Target, a DUF4440 domain-containing protein from Actinomycetes (possibly one domain of it): MPDRHSDEQHILSLEDLRYEAVLSSDFDAFAELCHEELVYAHSNGERDDLRGYVDKCRQGVYVYHRIDHPVDQVKILGDIALVLGEMQAELTIRGTRTELDNSALAVWIRVGTSWKLLAYQPTPKPVKAALGQRGPTASAGSTP

Starting binder, a nanobody: EVQLVESGGGLVQAGGSLRLSCVASGITLSGRILAWYRQPPGNERDWVATIGTRSTYYADSVKGRFTVSRDNAKNTLYLQMNSLEPEDTATYYCWDHRSAIWGQGTLVTVSS

Computed backbone of the complex, before any changes:
Amino acid sequence: MPDRHSDEQHILSLEDLRYEAVLSSDFDAFAELCHEELVYAHSNGERDDLRGYVDKCRQGVYVYHRIDHPVDQVKILGDIALVLGEMQAELTIRGTRTELDNSALAVWIRVGTSWKLLAYQPTPKPVKAALGQRGPTASAGSTP
Amino acid sequence: EVQLVESGGGLVQAGGSLRLSCVASGITLSGRILAWYRQPPGNERDWVATIGTRSTYYADSVKGRFTVSRDNAKNTLYLQMNSLEPEDTATYYCWDHRSAIWGQGTLVTVSS
């Protein structure tokens, strides 16, 4: 039986790598971490497949400046891993600087001896602490 | 034809060190996400270490004892293994995440 603790550590390393890839504009590395059937959801309700998301990133539609992605839990069920956590980012979307504060679900699927990102679903979090700190453009309506 | 060839395994005393090599042909290792796995006798393959373009990651069981590195000029991935324990006995494989290939492996036996 594979060591489940080792699988969790592996998944966490892959999560770090996928975010590092987009931060460093290494979209070849991002793509190689992903399953060909990737569904990449955005806070505004749009969905991209792998090619769509990567093409947008290469064209500068999304430019990430900072991403913090603490993990709350990793659940592994056979060949499926769920990564439950947060995604807090500063990015530029079509030339407009914005911020994200999302809860996040990432789904990884085992492929051979490794894992590939199969799905990503963010959910915007309610405004905290200084409630009412809203810019003219709400994050949920303009974010990747 | 893409090939990964591991070498450097052998018999070593507990507490000893080995350096494994993985030489690639048919692909360039620069910019790739690469990994080492190991398969203990009679068991399934376990992840050991991963090297990306900017960072490295280790399974807890080897952290602090093993170091993964690459030499892009030699198209070679390395695993430096120090403070070896009998539980490290396994066949070690390198892995290219992009092509999803791995080599024939190199056997490491750690005697108590």

Residues are numbered sequentially along each chain, not by an antibody scheme. The site combined a target helix running through His10, Ser13, Leu17 and Glu20, a second helix bearing Glu32 and Leu33, and a loop and strand spanning Thr113 to Lys116. The nanobody met it with all three CDRs and several framework residues. All structures and outcomes described here are model predictions rather than experimental results.

## Variant 1: S55G and Y57T

These CDR2 mutations came out far behind the starting design in the prediction. Ser55 had hydrogen-bonded to target Glu20, while Tyr57 had lain against target Ser13, Asp16 and Leu17. The variant could not be placed reliably, and the effects of losing the hydroxyl and the ring could not be separated.

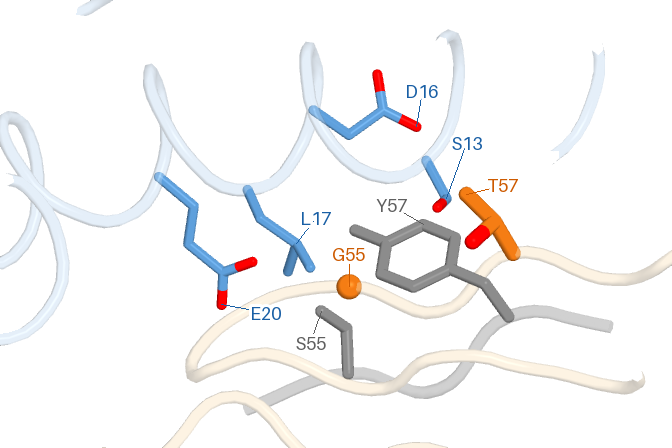
S55G and Y57T near target Ser13, Asp16, Leu17 and Glu20, with old side chains gray, new ones orange and target residues blue. Throughout, dashed lines are the polar contacts of just the one model drawn; the text goes by what most predictions agree on, which may be fewer bonds.

## Variant 2: G52A and R98K

This pair was predicted to be strongly deleterious. Gly52 in CDR2 had grazed target Leu17, and Arg98 in CDR3 had formed a salt bridge with target Glu32. Lysine kept the charge and alanine added only a methyl group, yet no dependable complex emerged. Either change could have been responsible.

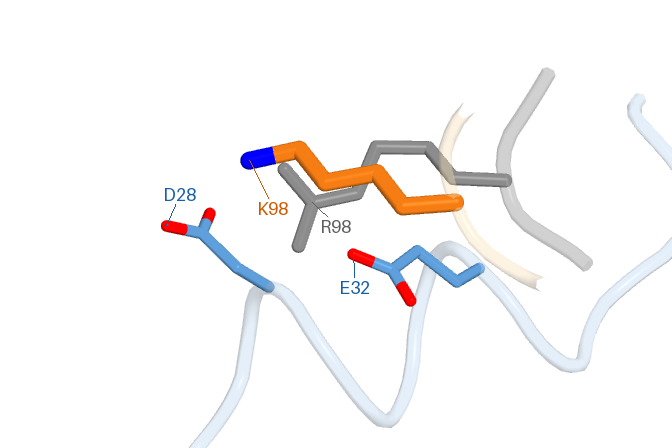
R98K near target Asp28 and Glu32.

## Variant 3: R32K

R32K, in CDR1, came out behind in the prediction. Both side chains only brushed target Glu32, but binder His97 lost its packing against target Lys116. The arginine may have mattered indirectly, by supporting CDR3.

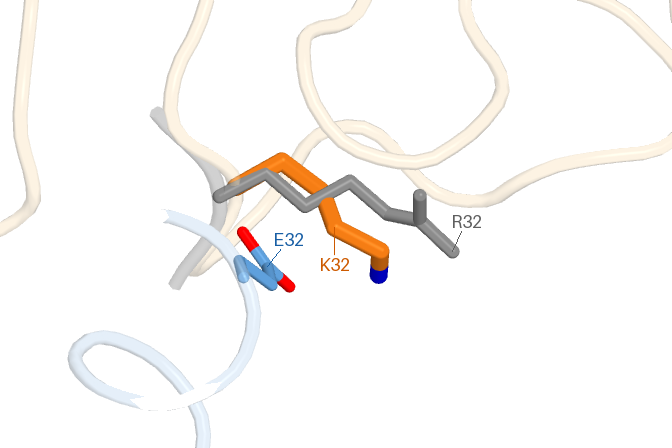
R32K beside target Glu32.

## Variant 4: S55W

Tryptophan at CDR2 position 55 was predicted to be very harmful. It removed the hydroxyl that had bonded to target Glu20, and the binder's placement became uncertain. A bulky ring probably suited this polar spot poorly.

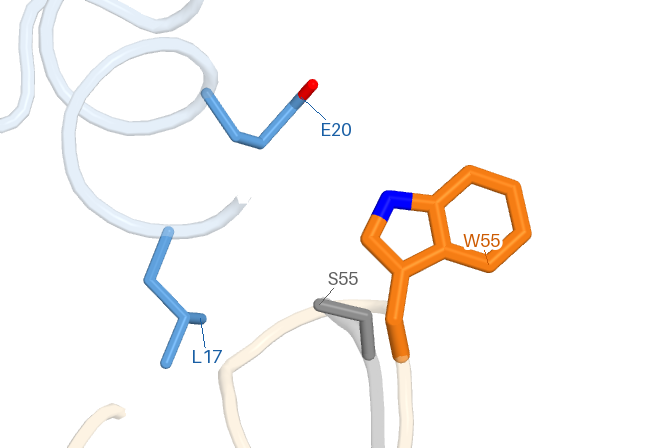
S55W near target Leu17 and Glu20.

## Variant 5: S55D

The prediction put S55D far behind too. Where serine had offered a hydrogen bond, aspartate set a negative charge beside target Glu20, making repulsion a likely cause. Binder His97 also lost its bond to the backbone of target Trp115.

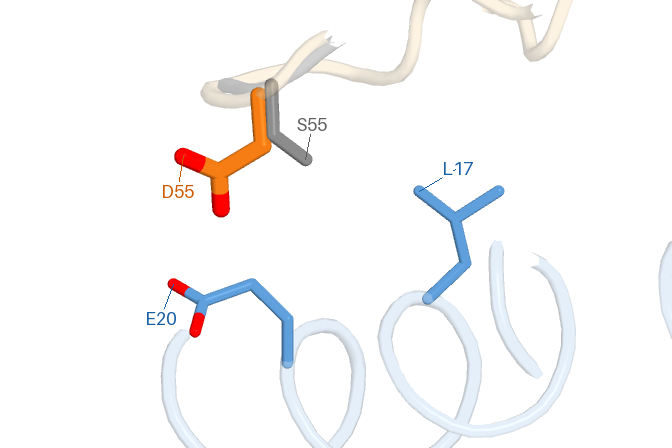
S55D near target Leu17 and Glu20.

## Variant 6: I33F and Y58H

Together, these mutations were predicted to be highly deleterious. Ile33 in CDR1 had rested against target Glu32 and Leu33, with a backbone hydrogen bond to Glu32; Tyr58 in CDR2 had made no lasting contact. Phenylalanine may have been too large, but with no reliable structure and two changes, the cause stayed open.

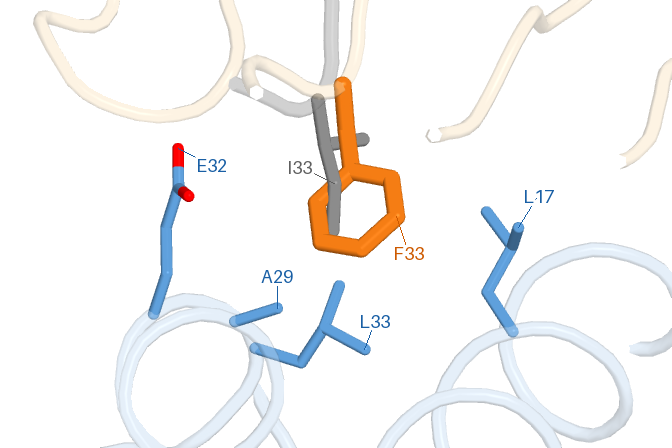
I33F among target Leu17, Ala29, Glu32 and Leu33.

## Variant 7: H97Y

H97Y, in CDR3, came out ahead in the prediction and became the running best. Histidine had hydrogen-bonded to target Ser114 and the backbones of Glu32 and Trp115, and had touched Leu33 and Lys116. Tyrosine instead bonded to target His10, nestled against His10 and Leu14, and made a backbone hydrogen bond with Lys116. Its longer reach to that helix apparently outweighed the old contacts, along with packing lost by binder Tyr37 and Arg45.

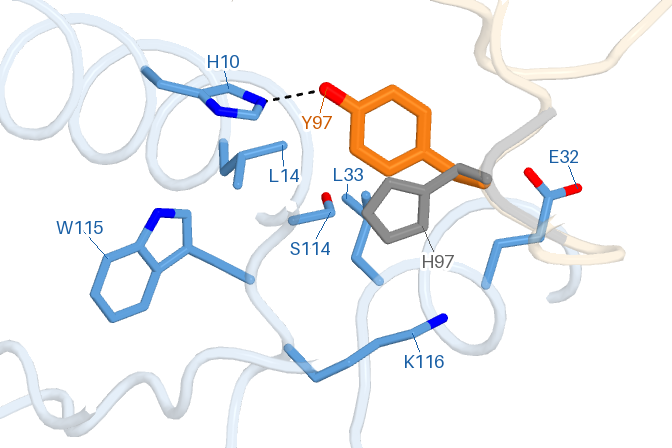
H97Y among target His10, Leu14, Glu32, Leu33 and Ser114 to Lys116.

## Variant 8: R54I

On the H97Y background, R54I was predicted to be neutral and was not kept. In CDR2, arginine had touched target Glu20 and Ser24, whereas isoleucine reached only Glu20. Neither the charge nor the Ser24 contact seemed essential.

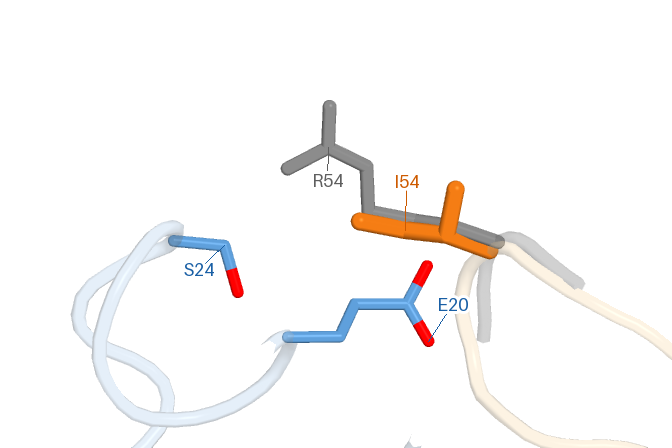
R54I beside target Glu20 and Ser24.

## Variant 9: R54W and S55Y

Two aromatics in CDR2 fell far behind the running best in the prediction. Trp54 retained only the contact with target Ser24, and Tyr55 leaned on target Glu20 without serine's hydrogen bond. The result echoed S55W, although Trp54 may have contributed.

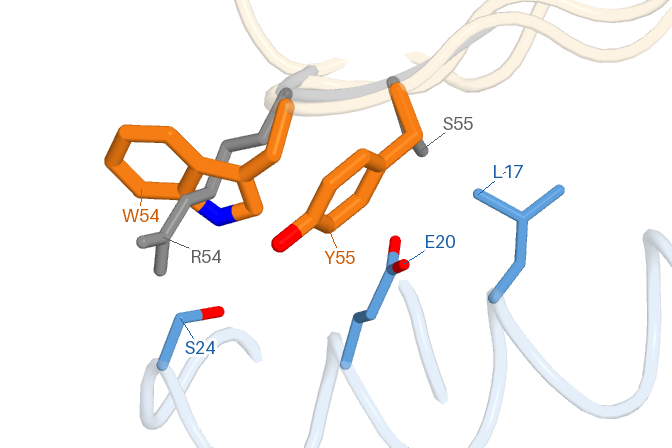
R54W and S55Y near target Leu17, Glu20 and Ser24.

## Variant 10: G52E

G52E was predicted to be severely harmful. Glycine had made only glancing contact with target Leu17, and glutamate left no trustworthy model of the complex. As with the earlier Ala52 variant, there may have been no room for a side chain; acidic target Glu20 was also nearby.

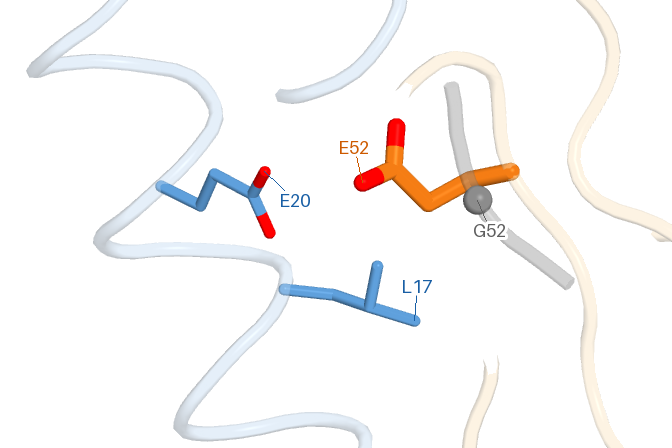
G52E near target Leu17 and Glu20.

## Variant 11: Y97T

Threonine at position 97 was predicted to be strongly deleterious. Tyrosine's contacts with target His10, Leu14 and Lys116 gave way to a faint touch on Glu32. Threonine has a hydroxyl too, but presumably lacked the length and surface to use it here.

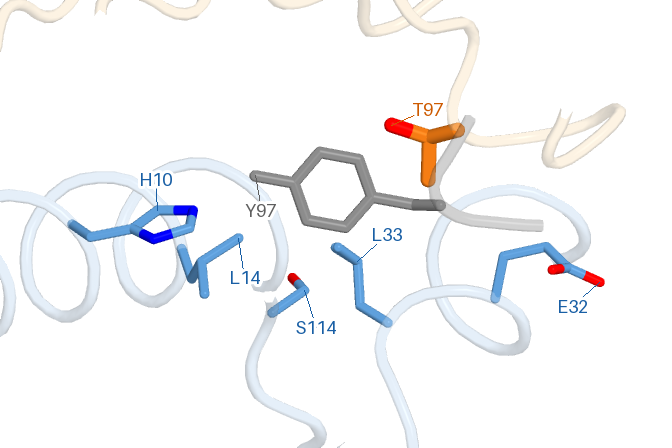
Y97T among target His10, Leu14, Glu32, Leu33 and Ser114.

## Variant 12: Y57S

With Y57S, the design came out far behind in the prediction. The ring had covered target Ser13, Asp16 and Leu17, while serine hardly reached Ser13. Binder Tyr97 also stopped packing against target His10. As the earlier Thr57 variant had hinted, this helix face seemed to need a broad side chain.

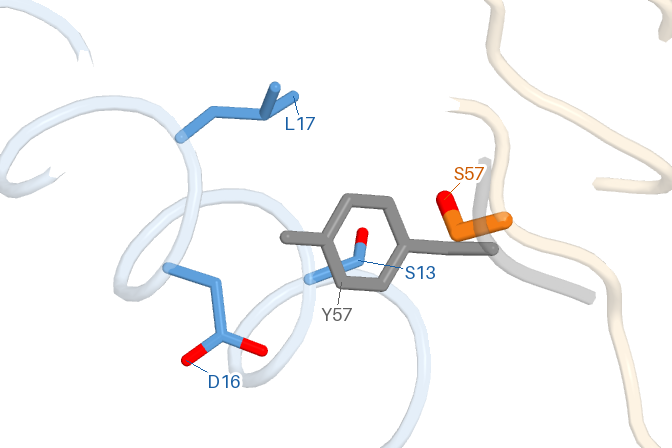
Y57S against target Ser13, Asp16 and Leu17.

## Variant 13: T50Q

T50Q, in CDR2, was predicted to be very harmful. Threonine had skimmed target His10 and Leu17; glutamine hydrogen-bonded to His10 and Ser13 and pressed against Leu17. However, binder Trp47 lost its backbone bond with target Ser6, and Tyr97 its packing against target His10. The longer side chain may have disturbed the surrounding fit, so new hydrogen bonds did not guarantee a gain.

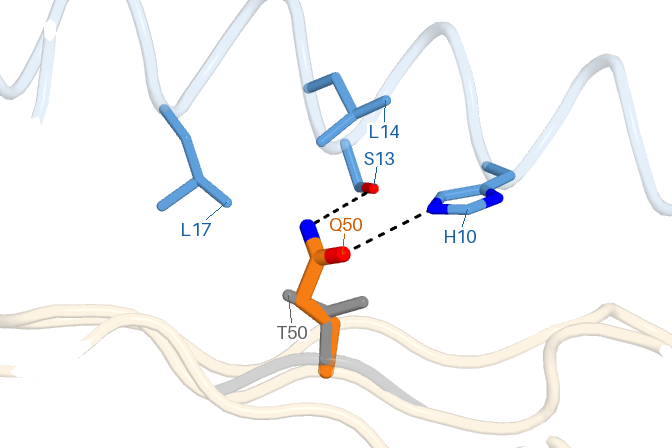
T50Q near target His10, Ser13, Leu14 and Leu17.

## Variant 14: I33N

I33N was predicted to be beneficial and joined H97Y in the running best. Isoleucine had touched target Ala29 and Leu33, with a backbone bond to Glu32. Asparagine lay against target Leu17 and hydrogen-bonded to Glu32. A compact amide plausibly suited this mixed polar and nonpolar spot, even though binder Trp47 and Tyr97 lost packing against target Ser13 and His10, respectively.

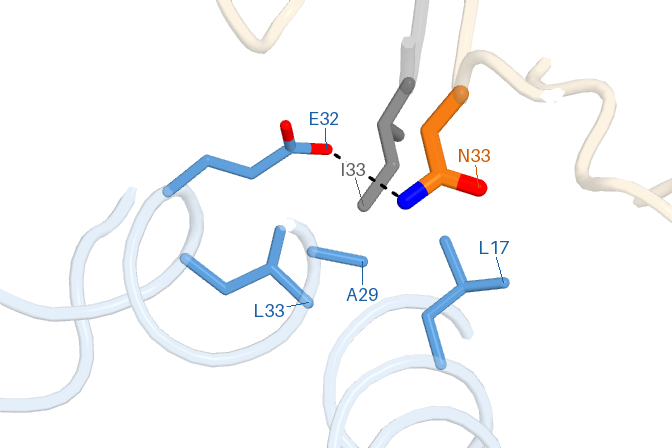
I33N among target Leu17, Ala29, Glu32 and Leu33.

## Variant 15: N33L and T50I

This hydrophobic pair came out level in the prediction and was not carried forward. Leu33 gave up the bond to target Glu32 but touched target Leu17 and Leu33, while Ile50 firmed up a light contact with Leu17. Binder Asp46 and Trp47 gained hydrogen bonds to target Ser6, whereas binder Tyr37, Tyr57 and Tyr97 lost theirs. Gains and losses appeared to cancel.

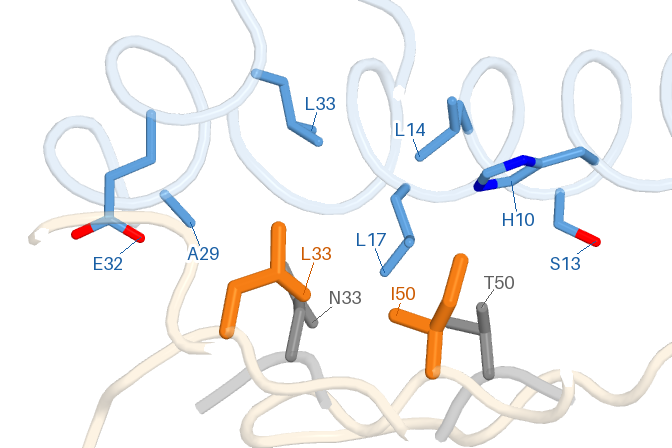
N33L and T50I near target His10, Ser13, Leu17, Glu32 and Leu33.

## Variant 16: S99N

S99N was predicted to be harmless but no help, and serine stayed. Neither residue at this CDR3 position held a persistent contact with the target, which probably explained the indifference.

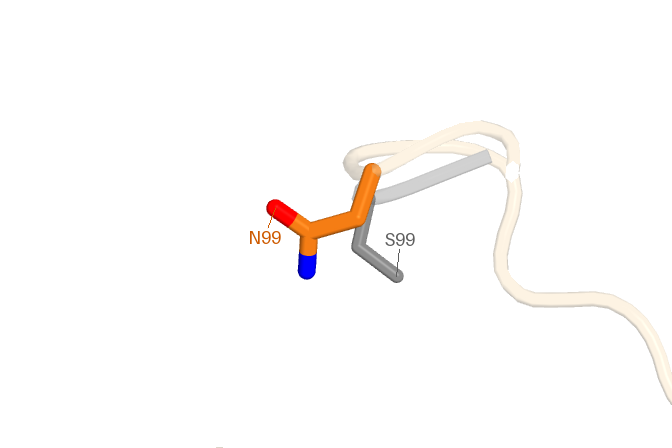
S99N, with no target residue close enough to be drawn.

## Variant 17: Y97M

The prediction placed Y97M far behind. Tyrosine had been hydrogen-bonding to target His10 and resting against Leu14 and Glu32; with methionine, the binder found no reliable position. A flexible hydrophobic chain apparently could not replace a ring able to hydrogen-bond, a feature histidine and tyrosine shared.

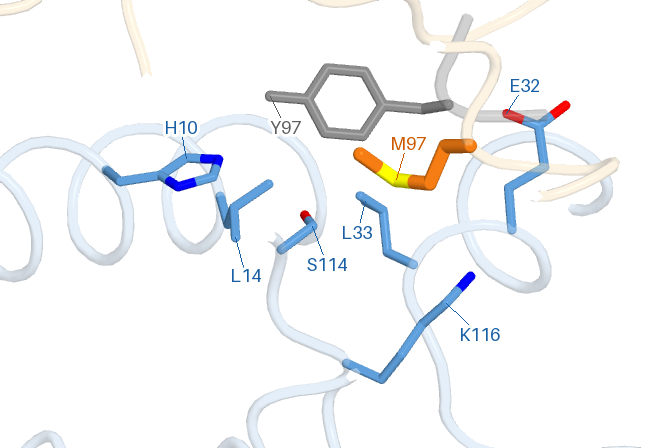
Y97M among target His10, Leu14, Glu32, Leu33, Ser114 and Lys116.

## Variant 18: G31N and A100E

These mutations were predicted to be helpful, and both were kept. Neither original residue had engaged the target consistently. Asn31 in CDR1 now brushed target Asp26, and Glu100 in CDR3 formed a salt bridge with target Lys116. The charge pair was the likelier contributor, but neither mutation was tested alone.

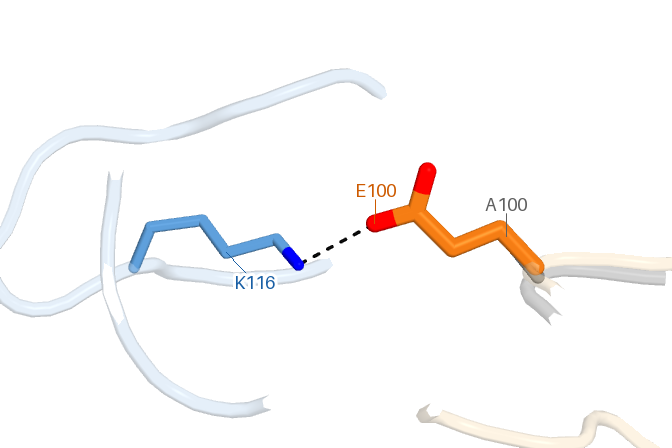
A100E beside target Lys116.

## The resulting design

The best design overall carried G31N, I33N, H97Y and A100E. It came out far ahead of the start in the prediction, with a confidently modelled interface.

Final sequence: EVQLVESGGGLVQAGGSLRLSCVASGITLSNRNLAWYRQPPGNERDWVATIGTRSTYYADSVKGRFTVSRDNAKNTLYLQMNSLEPEDTATYYCWDYRSEIWGQGTLVTVSS

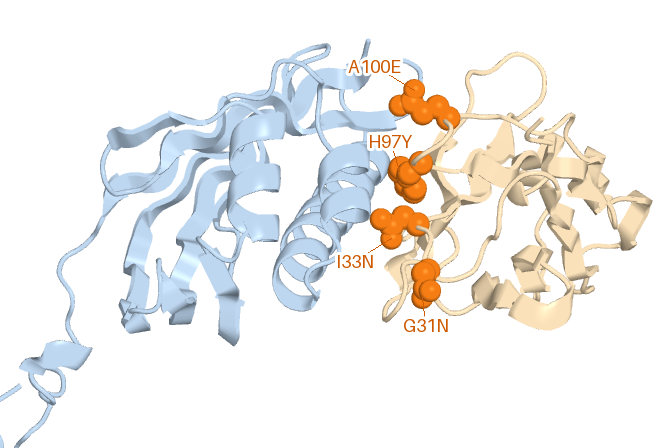
The whole final complex, with the target pale blue, the binder pale orange and side chains that differ from the start as orange spheres.

## What this target wants

The predictions favored two binder tyrosines: Tyr57 spread over target Ser13, Asp16 and Leu17, and Tyr97 reaching target His10 and Leu14. At binder position 33 they favored asparagine, touching target Leu17 and bonding to Glu32, though leucine was tolerated alongside Ile50.

Around these, the final model matched charges, with binder Arg54 paired to target Glu20, Arg98 beside target Asp28 and Glu32, and Glu100 paired to target Lys116. Arg54 had proved replaceable in an earlier background. The framework completed the interface: Trp47 and Asp60 met the helix bearing target His5, Gln9 and His10, while Tyr37 and Trp102 met target Thr113.

The predictions also favored leaving binder Arg32, Gly52 and Ser55 alone. They disfavored bulk or negative charge at position 55, glutamine at 50, small residues at 57, and threonine or methionine at 97.